# A helical minibinder against ComFB

The target is the competence protein ComFB from Oscillospiraceae, possibly a single domain of it: MAMKYQNIMEDFVTMKLDEVIDDLNCCKCDQCRRDIISYALNRLAPKYVSTDTGRALAKVGLMSSQAEIDVLTAIYEGAEVVRKHPRHPVPKK

The starting design is a 66-residue minibinder: DEDEEAFFDERLGVLRRRGKPRLYRIFKRLFRRLVRERRRARGGRLSRREIREIVAQIEERMLRII

A model of the two together, with the target as the first chain:
């Protein structure tokens, strides 16, 4: 099913979280991941695209070092919030 | 390159001393990837200026956090 439009930051943030989640020392469950992603997305400017060409151009912009630094910082901040305020018992391992 | 990593640690190592070792690891991974990508685009080693530019971008963000 083709998307009518999408915020490419959703996929980008998810991908970056998967790359760094082991460094975050937080719960990796689906809910904690959703909490971190939601936190980060709410602190980042959305990048909506509606065409394959627009998606490709937006992805080029996300390859900049500044865009990546901003995303990783938002993820780190979200992980700090989740670690300090877990919605479920913290896994013992 | 050892010189690249040493320069990164000179500027960003403070994160470990400030009790932010997780952020240090994330930024170090980012630094290594940015260097690798820029080296691939150049087809060779990066100049000191290029390394300083990458580190400065990360350091600028760090300073807003600490």
């Amino acid at each position: 099913m083709a998307m009518k439009y999408q915020n490419i930051m959703e996929d980008f943030v998810t991908m970056k979280l998967d790359e760094v989640i082991d460094d975050l020392n937080c719960c990796k469950c689906d809910q904690c991941r959703r909490d971190i992603i939601s936190y980060a997305l709410n602190r980042l400017a959305p990048k909506y695209v509606s065409t394959d060409t627009g998606r490709a151009l937006a992805k080029v912009g996300l390859m900049s070092s500044q865009a990546e630094i901003d995303v990783l910082t938002a993820i780190y901040e979200g992980a700090e919030v989740v670690r300090k305020h877990p919605r479920h018992p913290v896994p013992k391992k | 390159d050892e010189d690249e990593e040493a320069f990164f640690d000179e500027r960003l190592g403070v994160l470990r001393r400030r009790g932010k070792p997780r952020l240090y690891r994330i930024f170090k991974r980012l630094f290594r990837r940015l260097v690798r990508e820029r080296r691939r685009a150049r087809g060779g080693r990066l100049s000191r200026r290029e390394i300083r530019e990458i580190v400065a971008q990360i350091e600028e963000r760090m300073l807003r956090i600490i």

The site is mostly helical. Target Val20, Leu24, Ile69, Leu72 and Tyr76 offer nonpolar surface, among polar residues that include Asp23, Ser65, Glu68 and Thr73. The binder lays its second and third helices against it. All structures and outcomes here come from computation, not measurement.

Each mutant is compared with the parent sequence, meaning the best design so far. Changes are always in the binder, and ComFB residues are marked as the target's.

## The nonpolar patch and its borders

Ile26→Met + Leu30→Asn alters the middle of helix 2. Ile26 rests on target Val20, Leu24, Leu72 and Tyr76, and Leu30 on target Glu68, Ile69 and Leu72. The mutant comes out behind in the prediction, with no reliable placement on the target. A more flexible chain beside a polar amide may cover this greasy surface poorly.

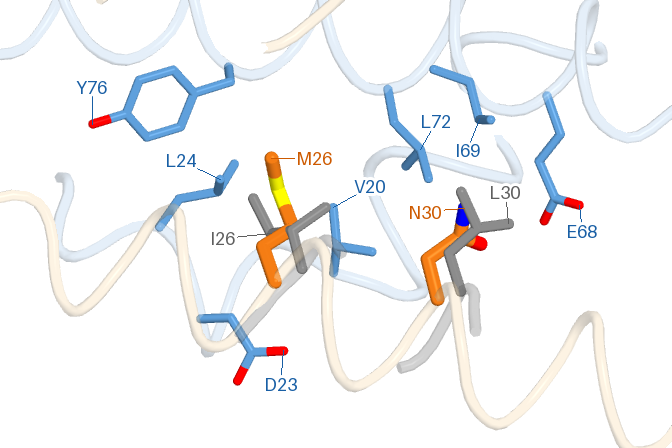
Ile26→Met + Leu30→Asn near target Val20, Leu24, Ile69 and Leu72, with old side chains gray, new ones orange and target residues blue. Here and below, any dashes link polar atoms that lie close in one sampled model; the text counts only contacts that most of the models share.

In Lys20→Gln + Ile65→Glu, the loop lysine only grazes target Tyr76, while Ile65 on helix 3 lies against target Thr73. The pair is computed to be unfavorable, and again no trustworthy pose emerges. Putting a carboxylate where a hydrocarbon was packed is a plausible cost.

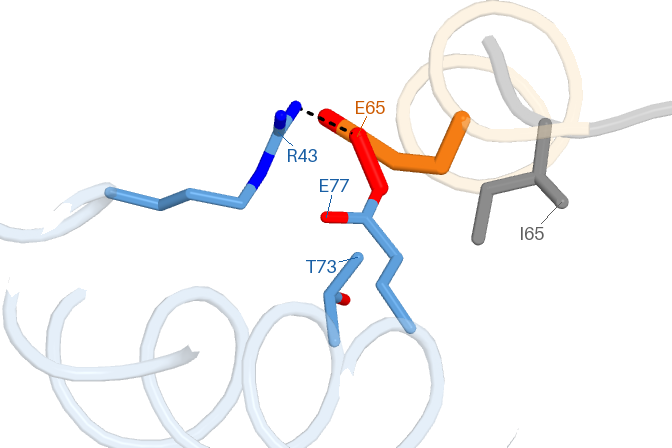
Ile65→Glu with target Arg43, Thr73 and Glu77.

Arg29→Lys + Ile58→Phe replaces a helix 2 arginine salt-bridged to target Asp23 and a helix 3 isoleucine touching target Ile69. This mutant comes out far ahead in the prediction and becomes the parent sequence. Phe58 still meets target Ile69, while Lys29 has no stable partner. The binder shifts: Lys20 pairs with target Glu80, Arg33 and Glu37 hydrogen-bond to target Ser65, and Arg22 leaves target Leu24 and Asn25. The larger ring may seat the helices better, but neither change is tested alone.

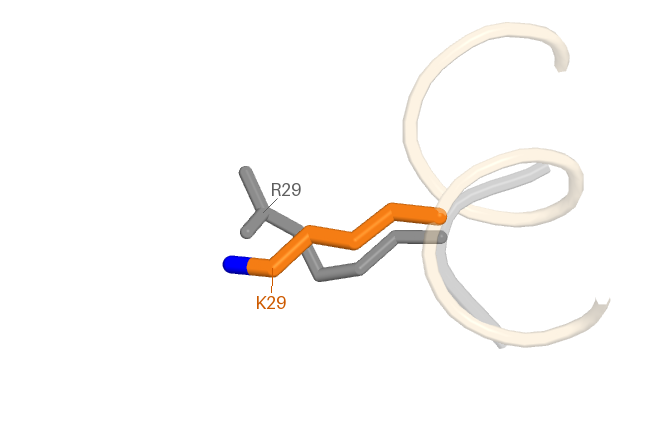
Arg29→Lys, with the old binder laid onto the new pose and no target residue near enough to draw.

Pro21→Asp + Leu30→Ala + Leu34→Ile + Ile51→Val mixes interface and outlying positions. Leu30 touches target Glu68 and Ile69, Leu34 touches target Ser65, and the other two make no lasting contact. The set is computed to be favorable, and all four changes are carried forward. Ala30 only brushes the target, whereas Ile34 reaches target Ser65, Glu68 and Ile69. Asp21 and Val51 stay off the interface. The pose moves again, returning Arg22 to target Leu24 and breaking the Lys20 salt bridge and Arg33 hydrogen bond. Perhaps less bulk at 30 lets Ile34 settle against the target helix.

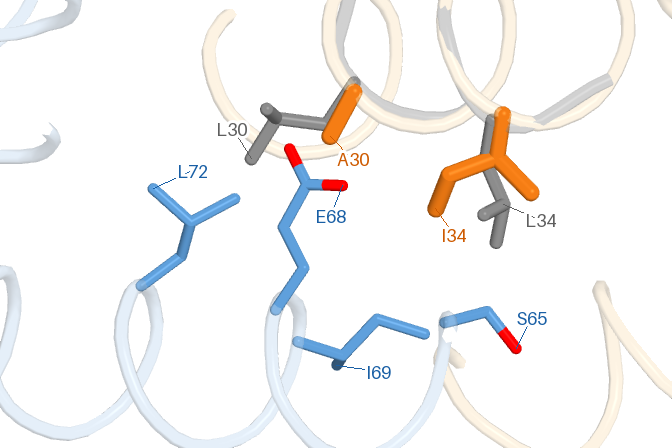
Leu34→Ile + Leu30→Ala by target Ser65, Glu68, Ile69 and Leu72, with the old binder laid onto the new pose.

## Around target Tyr76 and Ile69

Lys20→His + Arg22→Ala acts where helix 2 begins. Lys20 skims target Tyr76. Arg22 hydrogen-bonds to the backbone of target Leu24 and lies against target Asn25 and the like-charged Arg83. The mutant comes out ahead in the prediction and takes over as the parent sequence. His20 both packs against and hydrogen-bonds to target Tyr76, while Ala22 makes only glancing contact. The gain could come from the imidazole, from relieving charge repulsion, or from both.

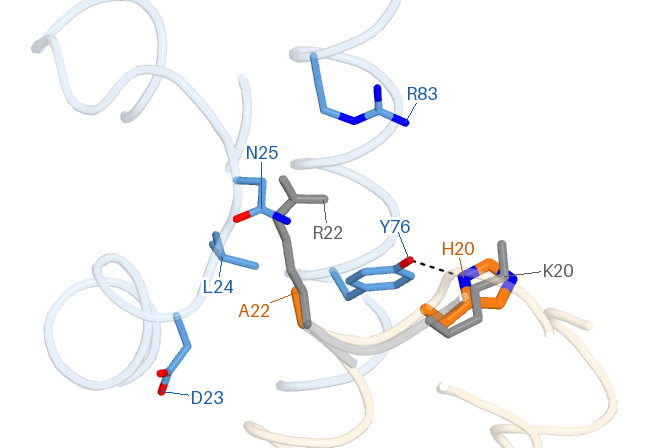
Arg22→Ala + Lys20→His among target Asp23, Leu24, Asn25, Tyr76 and Arg83.

Leu23→Ala + Ala30→Val + Arg38→Met + Phe58→Glu spans both helices. Leu23 sits on target Tyr76, Ala30 brushes target Glu68 and Leu72, Arg38 now hydrogen-bonds to target Ser65, and Phe58 covers target Ile69. The combination is computed to be strongly unfavorable, and the model cannot place it with confidence. Stripping nonpolar cover from target Tyr76 and Ile69, and offering the latter a charge, is a likely cause.

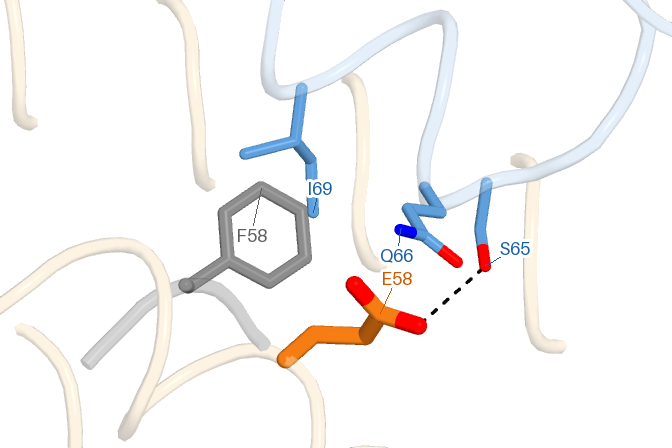
Phe58→Glu beside target Ser65, Gln66 and Ile69.

Asp1→Asn + Arg45→Pro involves two loop residues with no persistent target contact. The prediction is essentially unchanged, so the parent sequence stays. Neither replacement engages the target, which probably explains the indifference.

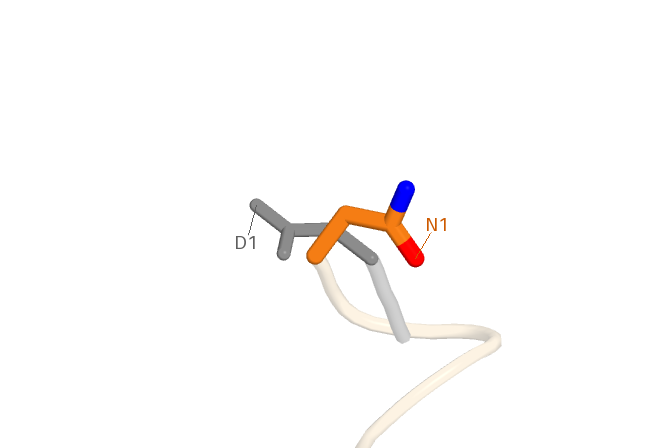
Asp1→Asn, with no target residue close enough to be drawn.

Gly19→Tyr + His20→Ile alters the loop beside target Tyr76, which the glycine grazes and the histidine packs against and hydrogen-bonds to. The mutant falls far behind in the prediction and has no dependable pose. Isoleucine cannot supply that side-chain hydrogen bond, and a tyrosine at 19 may crowd the loop.

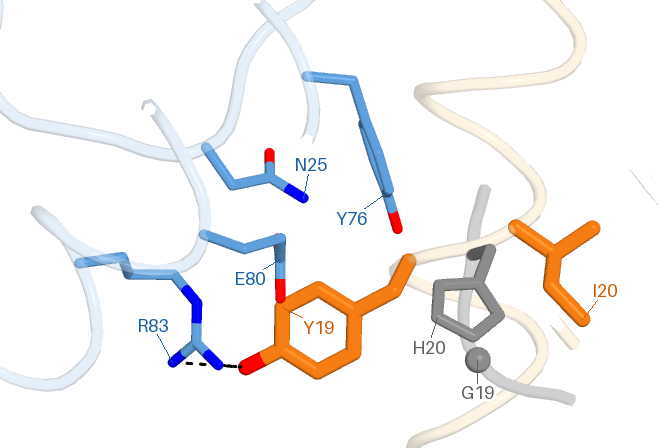
Gly19→Tyr + His20→Ile near target Asn25, Tyr76, Glu80 and Arg83.

## The face of helix 3

Gln57→Thr + Phe58→Asn + Arg61→His + Ile65→Tyr rewrites this face. Gln57 hydrogen-bonds to target Ser65 and touches Gln66, and Phe58 covers target Ile69. Arg61 lies across target Ile69 and Thr73 and salt-bridges to Asp70, while Ile65 meets target Thr73 and Tyr76. The result is computed to be very unfavorable. Asn58 hydrogen-bonds to target Ser65 and the Gln66 backbone, and His61 to target Asp70. However, Thr57 and Arg38 lose their bonds to target Ser65, and Tyr65 scarcely reaches target Glu77. The new polar contacts apparently do not repay the lost packing.

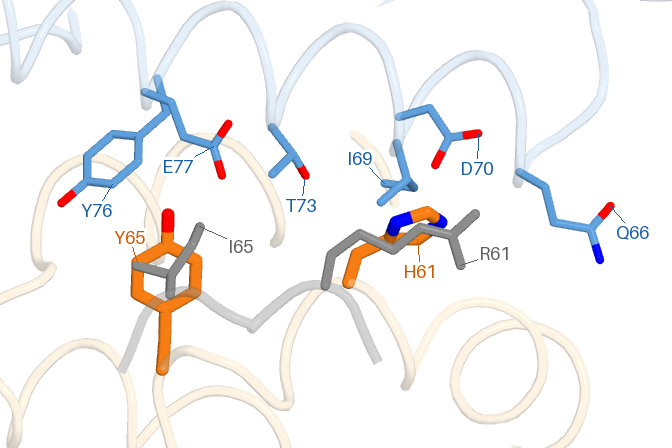
Arg61→His + Ile65→Tyr along target Gln66, Ile69, Asp70, Thr73, Tyr76 and Glu77.

Gly19→Ser + Arg61→Asn changes the glycine near target Tyr76 and the arginine spanning target Ile69, Asp70 and Thr73. It comes out about level in the prediction and is not kept. Ser19 stays peripheral, while Asn61 still touches target Ile69 and hydrogen-bonds to target Asp70 and Thr73. Elsewhere, small packing gains accompany the loss of the Arg25 salt bridge and Arg38 hydrogen bond. A positive charge at 61 thus seems dispensable when a polar group serves the same neighbors.

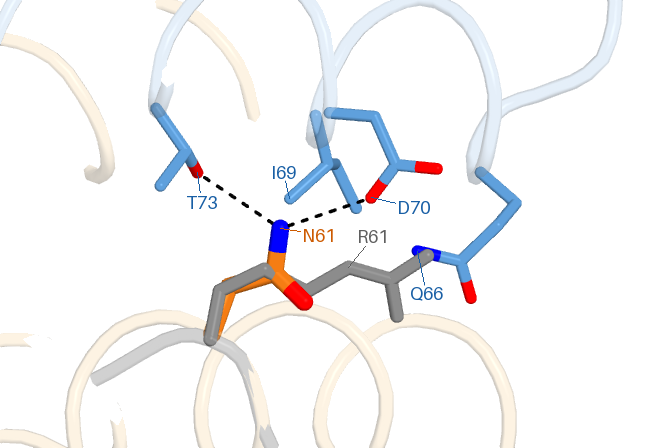
Arg61→Asn facing target Gln66, Ile69, Asp70 and Thr73.

## Helix 2 and its neighbors

His20→Asn + Leu23→Phe exchanges two residues that lie against target Tyr76, the histidine also hydrogen-bonding to it. The mutant lands far behind in the prediction. Asn20 keeps the hydrogen bond but not the packing. Phe23 touches target Thr73 and Tyr76, and Ile65 trades target Tyr76 for Glu77. A hydrogen bond alone may be insufficient at 20, and the new ring may displace Ile65.

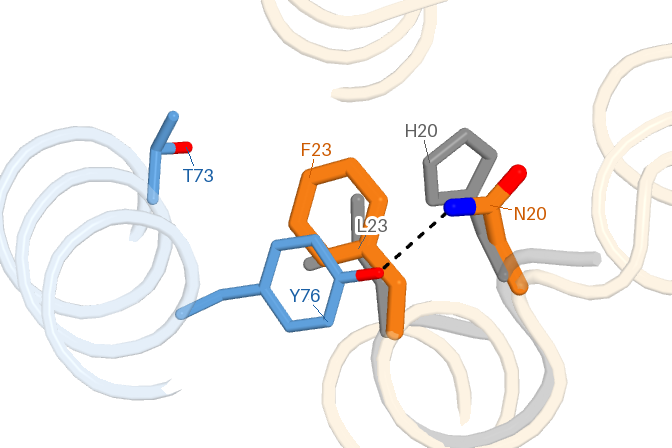
Leu23→Phe + His20→Asn with target Thr73 and Tyr76.

Next is His20→Phe + Ile26→Ser + Phe27→Met + Gln57→Phe. His20 engages target Tyr76, and Ile26 now rests on target Val20, Asp23, Leu24 and Leu72. Phe27 touches target Ile69, and Gln57 hydrogen-bonds to target Ser65. These changes are computed to be highly unfavorable. Both new phenylalanines pack without hydrogen bonding, Met27 retains target Ile69, and Ser26 hardly reaches the surface. The binder shifts, losing the Arg25 bond to the backbone of target Asp23 and the salt bridge that Lys29 makes to that residue in the parent sequence. Serine is probably too small and polar for the patch.

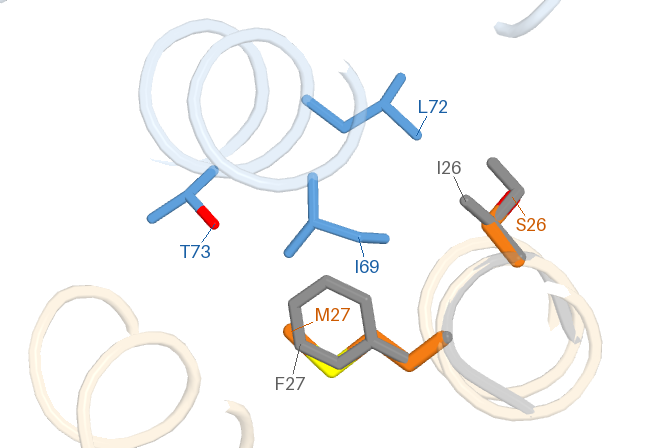
Ile26→Ser + Phe27→Met by target Ile69, Leu72 and Thr73, with the old binder laid onto the new pose.

Arg38→Gly + Gln57→Tyr replaces two side chains that hydrogen-bond to target Ser65. This one comes out behind in the prediction. Gly38 makes no steady contact, while Tyr57 spreads over target Gln66, Ile69 and Asp70 and hydrogen-bonds to the last. That broader contact seems not to compensate for leaving target Ser65, and glycine may also loosen helix 2.

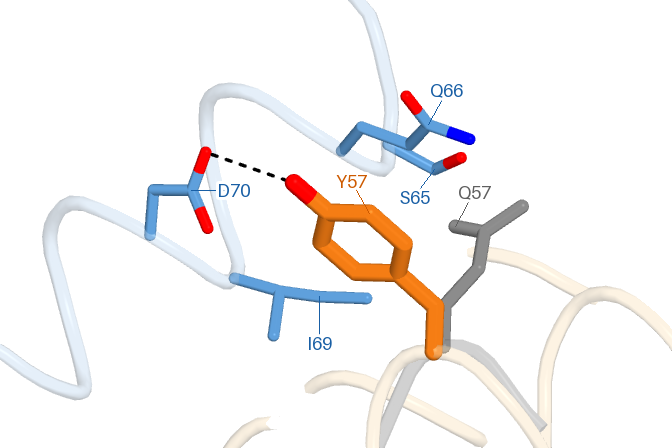
Gln57→Tyr near target Ser65, Gln66, Ile69 and Asp70.

With Leu23→Phe + Ala30→Asn, the starting points are a leucine on target Tyr76 and an alanine just reaching target Glu68 and Leu72. The pair is computed to be unfavorable. Phe23 again adds target Thr73, and Asn30 presses on target Leu72. Arg64 gains a salt bridge to target Glu77 as Arg25 loses its own to target Asp23. An amide against leucine may be costly, although Phe23 could share the blame.

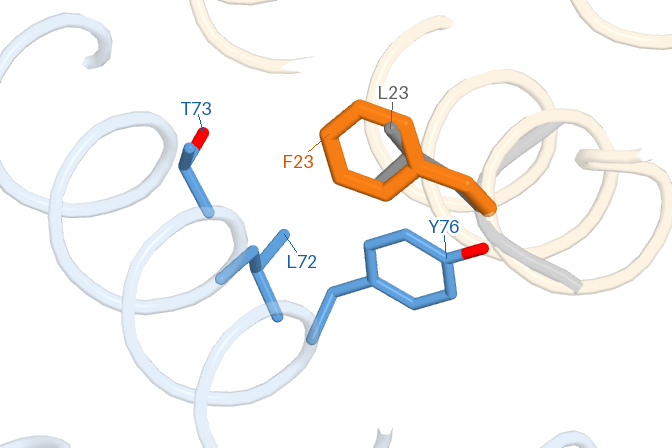
Leu23→Phe beside target Leu72, Thr73 and Tyr76.

Arg25→Lys + Ile26→Met + Ala30→Glu + Arg38→Ser runs along helix 2. Arg25 holds target Asp23 by backbone and side chain, Ile26 covers the patch around target Val20, Ala30 sits near target Glu68, and Arg38 bonds to target Ser65. In the prediction, the mutant comes out behind. Lys25 and Ser38 have no stable partners, while Met26 keeps target Val20, Leu24 and Leu72. Glu30 brings its charge up against target Glu68, so repulsion plausibly adds to the lost polar contacts.

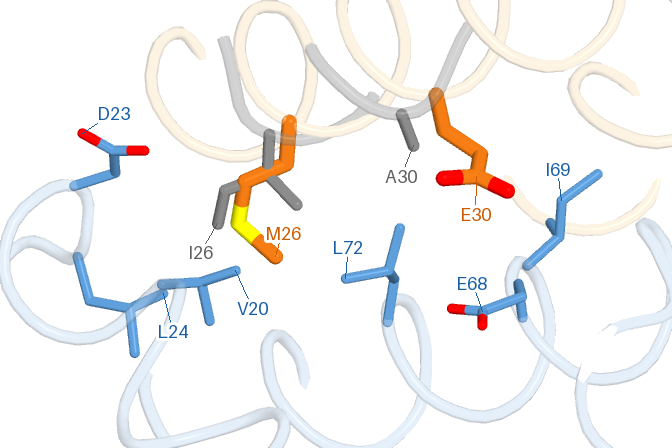
Ile26→Met + Ala30→Glu among target Val20, Asp23, Leu24, Glu68, Ile69 and Leu72.

Ile26→Tyr + Arg61→Leu changes the isoleucine between target Val20, Leu24 and Leu72, and the arginine paired with target Asp70. The computed effect is strongly unfavorable, with no credible pose. Tyrosine may be too large for its space, and leucine cannot make the polar contacts that arginine or asparagine offered at 61.

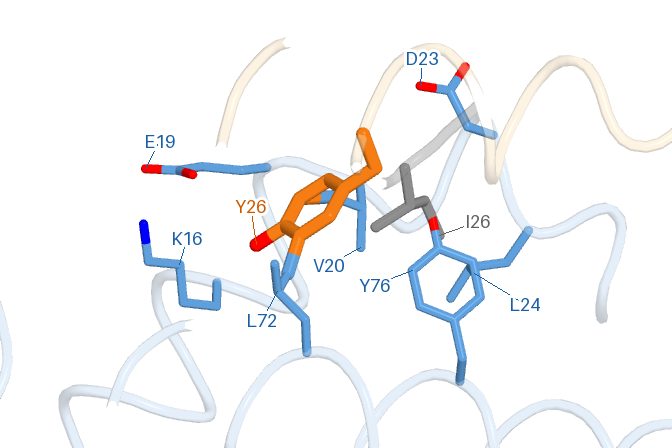
Ile26→Tyr surrounded by target Lys16, Val20, Asp23, Leu24, Leu72 and Tyr76.

Ile26→Lys + Lys29→Ile swaps that same isoleucine with the lysine salt-bridged to target Asp23. The swap comes out far behind in the prediction. Lys26 reaches target Val20 and Leu72 but not Leu24, and Ile29 finds no lasting contact. In the shifted pose, Arg25 loses its bonds to target Asp23 and His20 its bond to target Tyr76, though Arg64 pairs with target Glu77. The likely problem is a charge on nonpolar surface and a hydrocarbon where an acid had a partner.

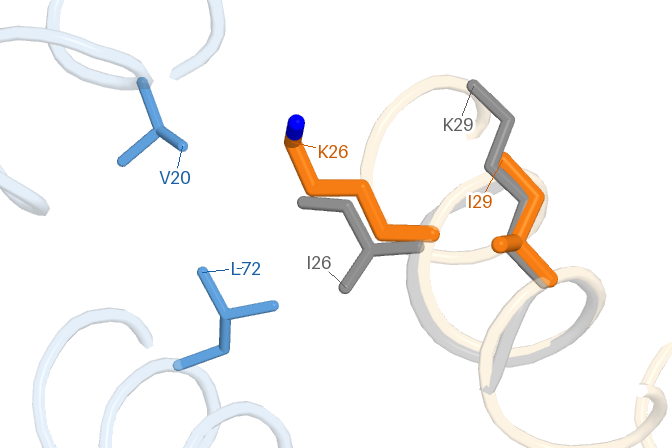
Ile26→Lys + Lys29→Ile with target Val20 and Leu72, the old binder laid onto the new pose.

## What the target wants

The best design carries Lys20→His + Pro21→Asp + Arg22→Ala + Arg29→Lys + Leu30→Ala + Leu34→Ile + Ile51→Val + Ile58→Phe. It comes out far ahead of the start in the prediction, with a confidently modelled interface.

Its sequence is: DEDEEAFFDERLGVLRRRGHDALYRIFKKAFRRIVRERRRARGGRLSRREVREIVAQFEERMLRII

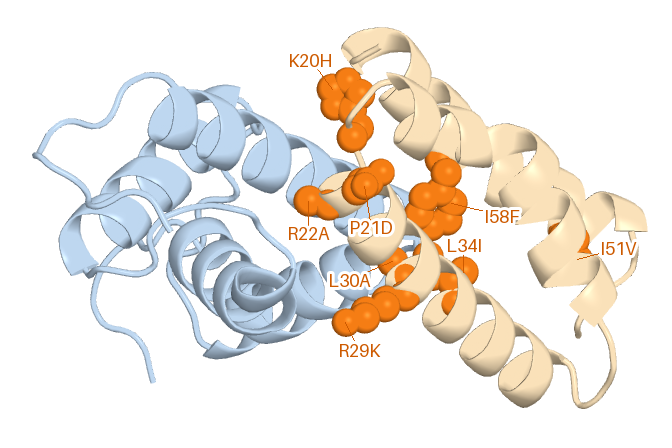
The final complex, with the target pale blue, the binder pale orange and side chains that differ from the start as orange spheres.

Every mutant combines changes, so preferences at single positions are inferences. The predictions favor a nonpolar center, with Ile26 on target Val20, Leu24 and Leu72, and Phe27, Ile34 and Phe58 around target Ile69. At target Tyr76 they favor Leu23 and Ile65, plus histidine at 20, which both packs and hydrogen-bonds. Alanine serves at 22 and 30.

Around that center, the predictions favor polar partners: Arg25 and Lys29 for target Asp23, Arg33 for target Glu68, Arg38 and Gln57 for target Ser65, and arginine or asparagine at 61 for target Asp70. They argue against replacing Ile26, since mutants with methionine, serine, tyrosine or lysine there all fall behind. They also disfavor polar residues at 30 and 58, glutamate or tyrosine at 65, and phenylalanine at 23, even where these add contacts.